# Reading a minibinder interface on a transcriptional repressor

The binder covers a patch where helices and loops meet on a transcriptional repressor from an Armatimonadota bacterium. This surface mixes exposed hydrophobic and aromatic side chains with charged ones.

Target sequence: MARHPEYVRMLGVLKDDGYRVTAPRRALLRALAETTEPLSVQELHAQVNPDYKPGDEESEEEINLVTVYRFANLLVEMGLVRRVEFGQGYYRYEREESQTGPHHHHIVCRQCNRVEDFHGCDLQGLTERLEGDTGFRIERHQLELYGVCPQCLENPAPDTRRTSGGRTVAVE

Starting binder, 77 residues: SEEEEMKEEIREMKRISRRFQQYILAGPNPQKRMEQLIDAAQEALNLIKRAKKAKSLEEVKEKKKEAKKTIAEVKAQ

Backbone model:
Amino acid sequence: MARHPEYVRMLGVLKDDGYRVTAPRRALLRALAETTEPLSVQELHAQVNPDYKPGDEESEEEINLVTVYRFANLLVEMGLVRRVEFGQGYYRYEREESQTGPHHHHIVCRQCNRVEDFHGCDLQGLTERLEGDTGFRIERHQLELYGVCPQCLENPAPDTRRTSGGRTVAVE
Amino acid sequence: SEEEEMKEEIREMKRISRRFQQYILAGPNPQKRMEQLIDAAQEALNLIKRAKKAKSLEEVKEKKKEAKKTIAEVKAQ
């Protein structure tokens, strides 16, 4: 089977840094290399334990939750993975893109929590100006935008303070 | 036999650990709960490893009791 290039790269960095890369760690690395969306620890755990059923006492994990959590954060510390947080109270994890390539950014709908990805943000002018103004050397940036998606714009949450006596109606 | 009882105690320790890991994830702030509770979850897993190396049922039961205590103490916080 063809190996994902990002899996091969991350595996090489880990081995060069002296980490033992066990079969569970390889499974996690593949999941992070192959994913198209940022994944929570729960989603990573489920993806690498496809036969595990939490309510079934006879079901066994191949990779326990602690291993998933600690390894994901090790990869963040090494710069191979980044943590993102979309206002939901927990982190999601995605592989860090090439230093020289376009950064992977997110737009989050604050109403339905849909996440849209975009690349090629043009912040070069801003960062160059800020370097000139502050003297900092800016090495990276991370951009998450919050708004309302087209579907929620067409079907807005009932925020009818003027029509409902000033109380916001919850929308799920 | 004592060996069968030790295996059953270890299975129960695994159930306790699994339930605690799900408890961490089920709360309204899973990341905060993870950060607060992950060391106790790791301690429970370490106690299972030590119980698998135990030479007596009494030793396995002591590790199980220790795991329950660790979990109960952090939940009370």

On the target, helices present L65, V66, Y69 and R70, along with V41, Q42 and H45. Loops supply Y52, the acidic stretch around E57, and G89, Y90 and Y91. All structures here are modelled, and every verdict on binding is a prediction drawn from them, not a measurement.

## 1. R18P

R18P, in the binder's first helix, is expected to reduce affinity sharply. The arginine rests against target Y52 and hydrogen-bonds to the backbone of D56, E57 and S59. The variant cannot be placed reliably. Proline lacks a backbone NH and probably distorts the helix. The starting design remains the running best.

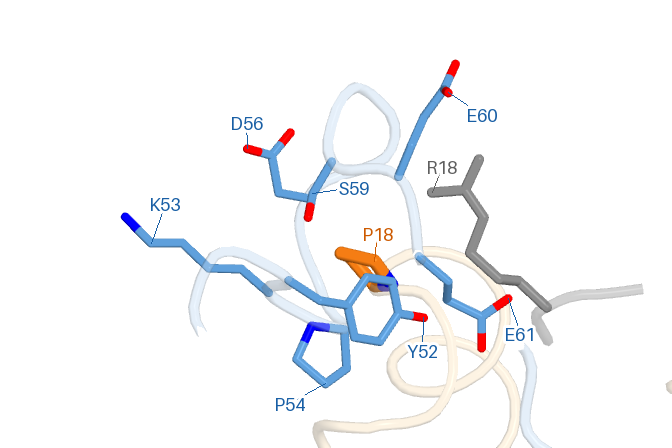
R18P laid onto the earlier pose near target Y52, D56 and S59, with the old side chain gray, the new one orange and target residues blue. Each close-up shows one of several predicted models, with close polar atoms joined by dashes; the discussion ignores those that don't recur across predictions.

## 2. Q21L and Q42L

With Q21L in helix 1 and Q42L in helix 2, predicted binding is unchanged. Binder L21 gives up glutamine's hydrogen bond to the backbone of target L65 but lies against L65 and Y52. Binder L42 only grazes target V66, where glutamine packed. The pose shifts, and gains may offset losses. Neither replacement is kept.

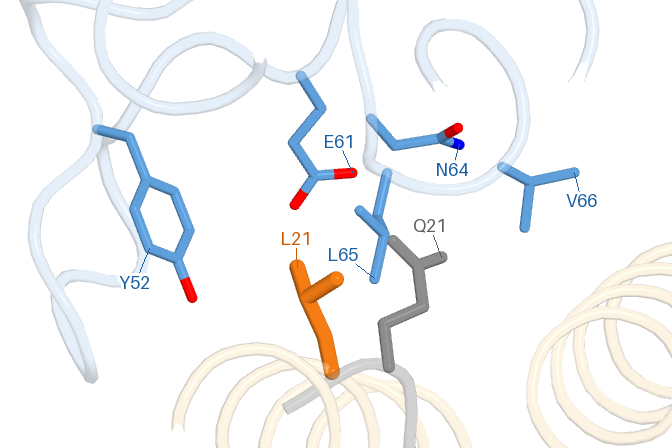
Q21L with target Y52, N64, L65 and V66.

## 3. R19Q and M34N

Combining R19Q in helix 1 with M34N in helix 2 leaves predicted binding about the same. Position 19 loses only a faint touch on target E57. Binder M34 packs against target L65 and Y69, whereas the shorter, polar asparagine hydrogen-bonds to target Q42, perhaps compensating. The running best stands.

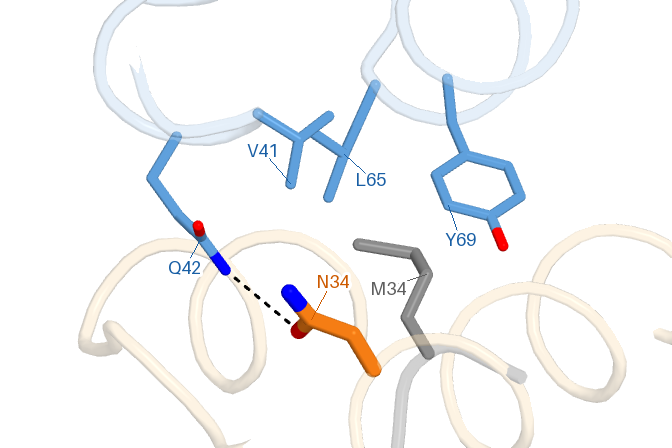
M34N with target V41, Q42, L65 and Y69.

## 4. I38F and Q42W

The helix 2 replacements I38F and Q42W are expected to hurt. Both original residues lean on target V66, and the isoleucine also on Y69. No dependable pose emerges. The rings may crowd this surface, though neither can be blamed individually.

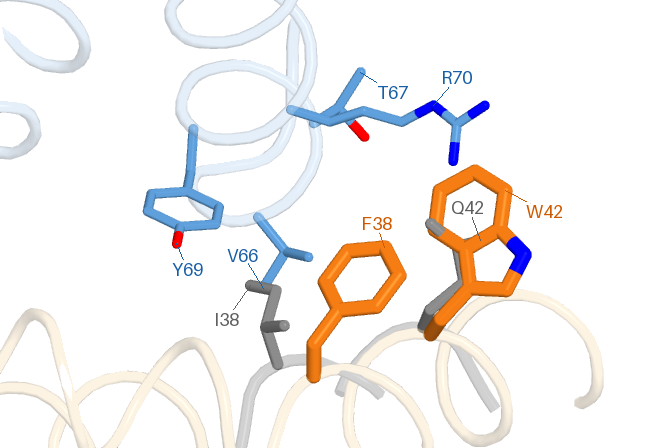
I38F and Q42W with target V66, Y69 and R70.

## 5. R18K

Predicted binding is reduced by R18K. Lysine keeps the positive charge, yet the model no longer settles on a pose, so charge alone seems unable to stand in for arginine along the target's acidic loop. There are no new contacts to explain the loss.

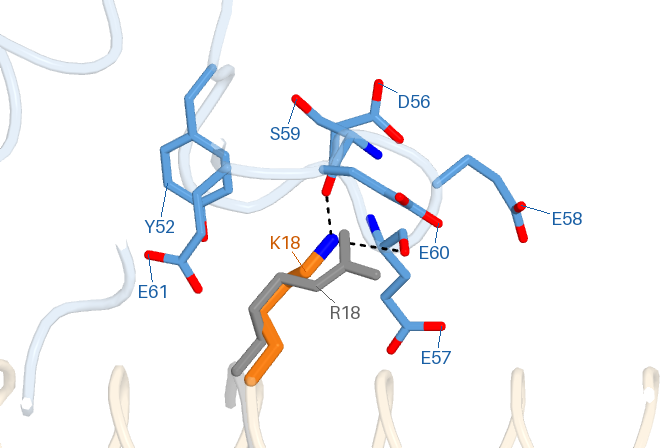
R18K with target Y52, D56, E57 and S59.

## 6. I38A and A41F

Together, I38A and A41F in helix 2 are expected to reduce affinity. Alanine removes most of the side chain that covers target V66 and Y69, while phenylalanine adds bulk where binder A41 just brushes V66. The placement is uncertain, and either replacement could be responsible.

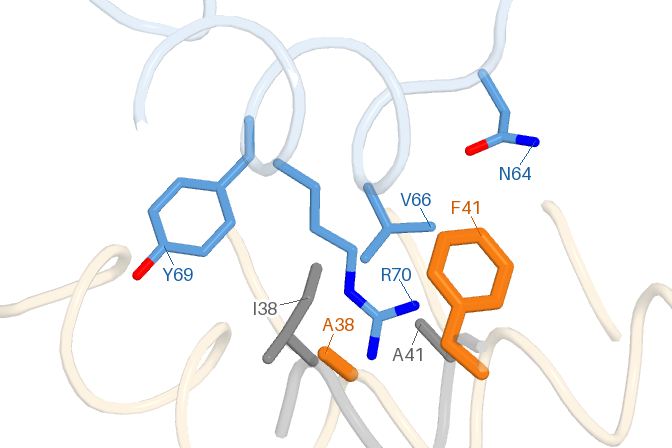
I38A and A41F with target N64, V66, Y69 and R70.

## 7. I38Y

On its own, I38Y is expected to hurt. No trustworthy pose is found, but the loss now belongs to one position. Isoleucine's compact, branched shape probably fits against target V66 and Y69 better than a long ring with a polar tip.

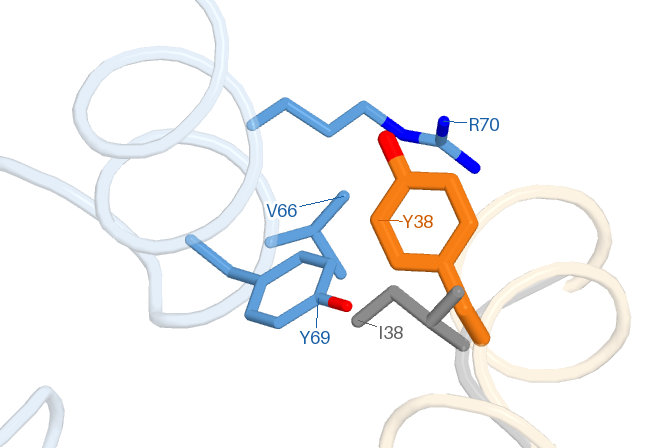
I38Y laid onto the earlier pose, with target V66, Y69 and R70.

## 8. Q42Y

For the binder replacement Q42Y, predicted binding is reduced. Glutamine lies against target V66, while the tyrosine variant has no well-defined placement. As with tryptophan, a ring may be too bulky here. The starting design is still the running best.

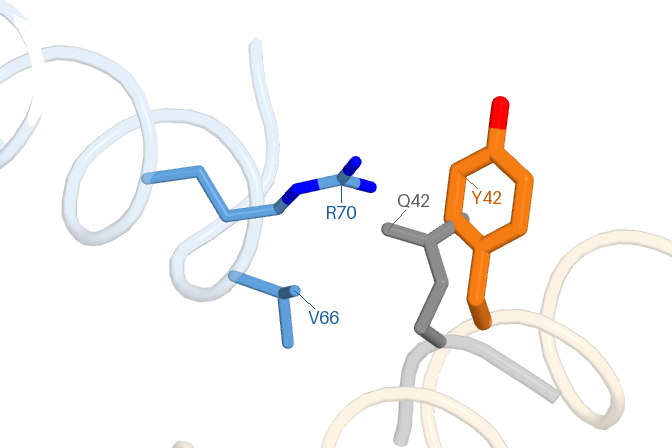
Q42Y with target V66 and R70.

## 9. Q42E and E73D

Q42E, paired with E73D in helix 3, is expected to enhance affinity. Glutamate, nearly the same shape as glutamine, preserves the packing on target V66 and adds a salt bridge to R70. Elsewhere, binder I24 meets target L65, and binder M34 meets V41.

Position 73 makes no lasting target contact before or after, so the salt bridge is the likelier cause, although it is not tested alone. Both replacements enter the running best.

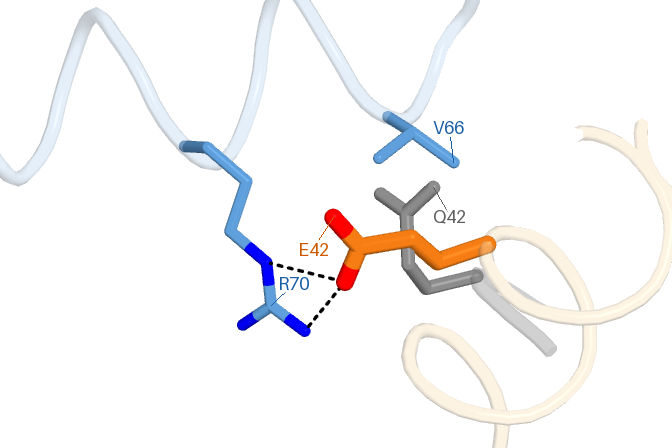
Q42E with target V66 and R70.

## 10. R19Y and I38L

The pair R19Y and I38L is expected to reduce affinity. Binder Y19 loses arginine's slight contact with target E57. Binder I38 touches target V66, Y69 and R70, while leucine keeps Y69 and trades the others for L65. Packing on target Y90 and V41 also disappears. Side-chain branching may matter at 38, but Y19 could contribute. Both are dropped.

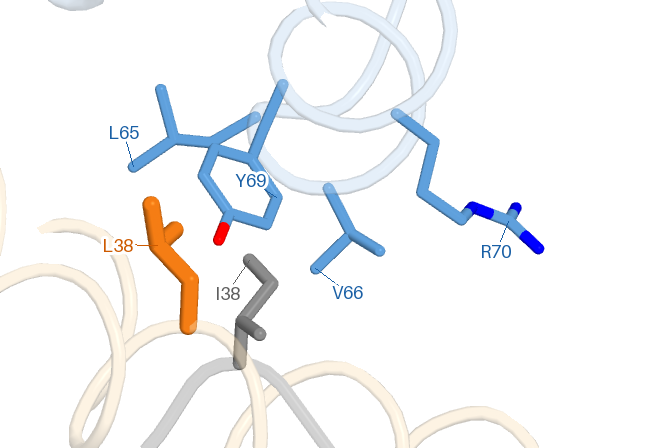
I38L with target L65, V66, Y69 and R70.

## 11. L25R and M34E

Predicted binding holds steady with L25R in helix 1 and M34E in helix 2. Binder L25 packs on target Q42 and L65. The longer arginine retains L65, reaches H45, hydrogen-bonds to Y52 and forms a salt bridge with E61. Binder E34 keeps methionine's contact with target Y69, loses V41 and L65, and hydrogen-bonds to target Q42.

The cost of stripping water from charged groups may cancel the new bonds. The running best stays.

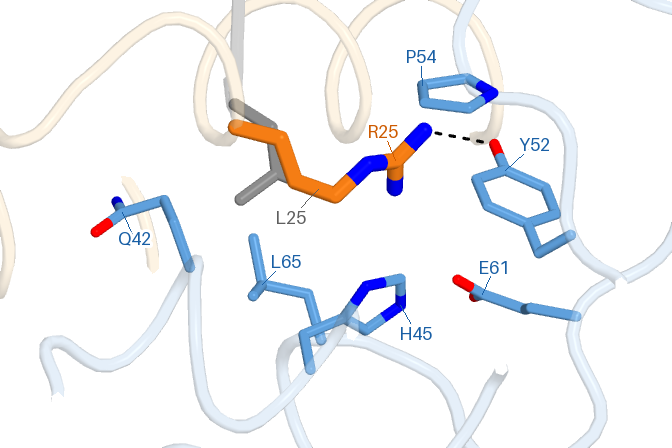
L25R with target Q42, H45, Y52, E61 and L65.

## 12. Q21L and E42A

Making Q21L and E42A together is expected to hurt. Binder L21 still touches target L65 but cannot hydrogen-bond to its backbone. Alanine at 42 loses the R70 salt bridge and scarcely reaches V66. The pose shifts, and binder I24 and L25 leave L65, while binder R11 and R15 pair with target E58 and E57.

Q21L was tolerated in variant 2, so E42A is the likelier cause. Neither is retained.

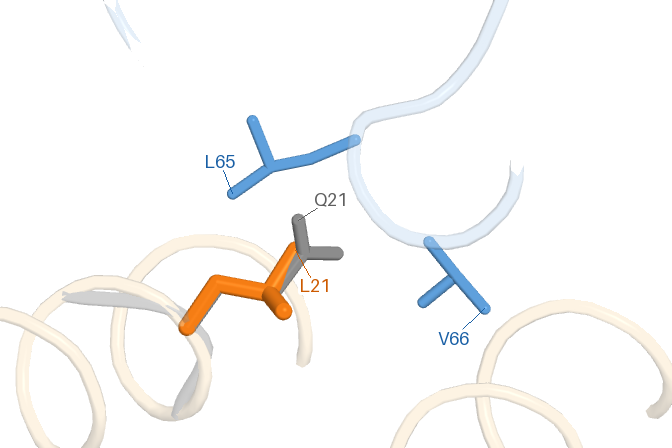
Q21L, with the old binder laid onto the new pose, beside target L65 and V66.

## 13. N29Y

With N29Y, in the loop between the binder's first two helices, predicted binding is improved. Asparagine skims target G89, and tyrosine makes only light contact with target Q42, G89 and Y90, too little to explain the gain.

The effect may be indirect. Binder P28 takes over from Q31 against target Y90, and the backbone of binder I24 hydrogen-bonds to target Q42. Binder Q21 moves its hydrogen bond to target N64, and binder I38 leaves V66. This variant becomes the running best.

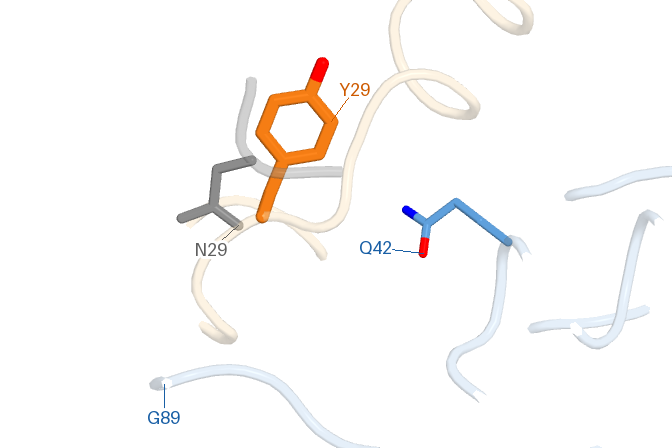
N29Y with target Q42 and G89.

## 14. A67M and K68E

A67M and K68E leave predicted binding unchanged. Neither helix 3 position has a persistent target contact before or after, which probably explains why added bulk and reversed charge matter little. They are not carried forward.

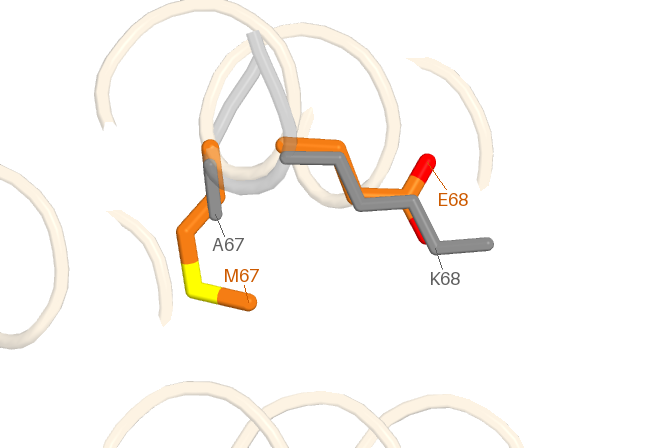
A67M and K68E, with no target residue close enough to be drawn.

## 15. R18E

After R18E, predicted binding is essentially unchanged. In the running best, arginine lies against target E57 and hydrogen-bonds to its backbone, while glutamate makes no stable contact. The contacts do not explain why this is tolerated when lysine was not, though the surrounding design now differs. Arginine stays.

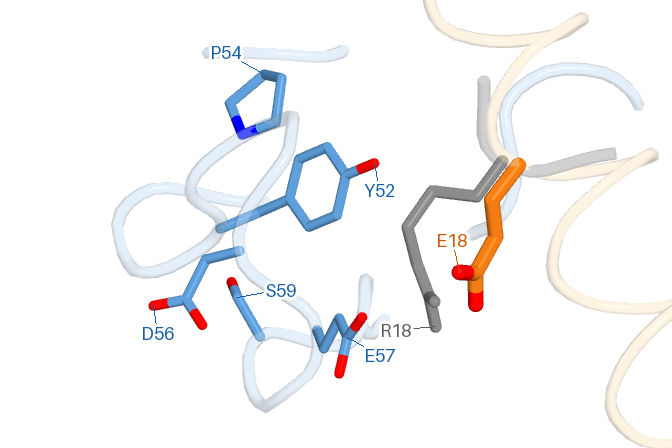
R18E with target Y52, D56, E57 and S59.

## What this target wants

The best design overall is variant 13, carrying N29Y, Q42E and E73D. Its modelled interface is confident, and its predicted binding is greatly improved over the start.

Final sequence: SEEEEMKEEIREMKRISRRFQQYILAGPYPQKRMEQLIDAAEEALNLIKRAKKAKSLEEVKEKKKEAKKTIADVKAQ

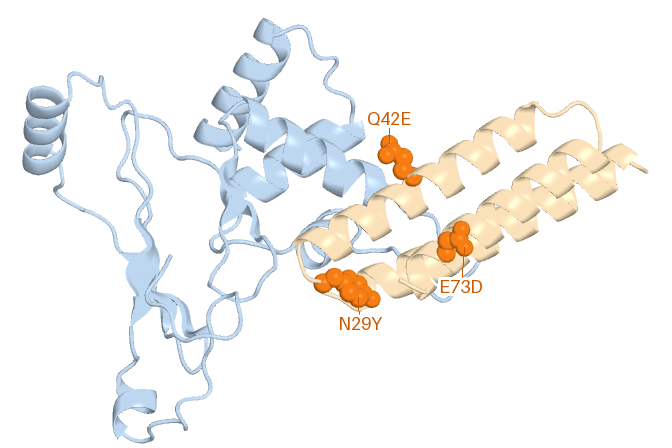
The final complex, target pale blue and binder pale orange, with side chains that differ from the start as orange spheres.

The predictions favor a hydrophobic center: binder I24, L25 and I38 on target L65, M34 and I38 on Y69, and L45 on V66. Isoleucine is preferred at 38, since every variant that changes it fares worse, while 25 and 34 accept polar residues in the pairs tried.

Beside this center, they favor acidic side chains around target R70, supplied by binder E35, D39 and E42. Glutamate at 42 also packs on V66. Tyrosine is favored at binder position 29, where the neighboring P28 and Q31 engage the target's G89 to Y91 loop. Binder Q21 adds a hydrogen bond to target N64, and R18 reaches E57 but appears dispensable in the final design.

The models argue against aromatic rings at 38 or 42, proline or lysine at 18, and probably alanine at 42.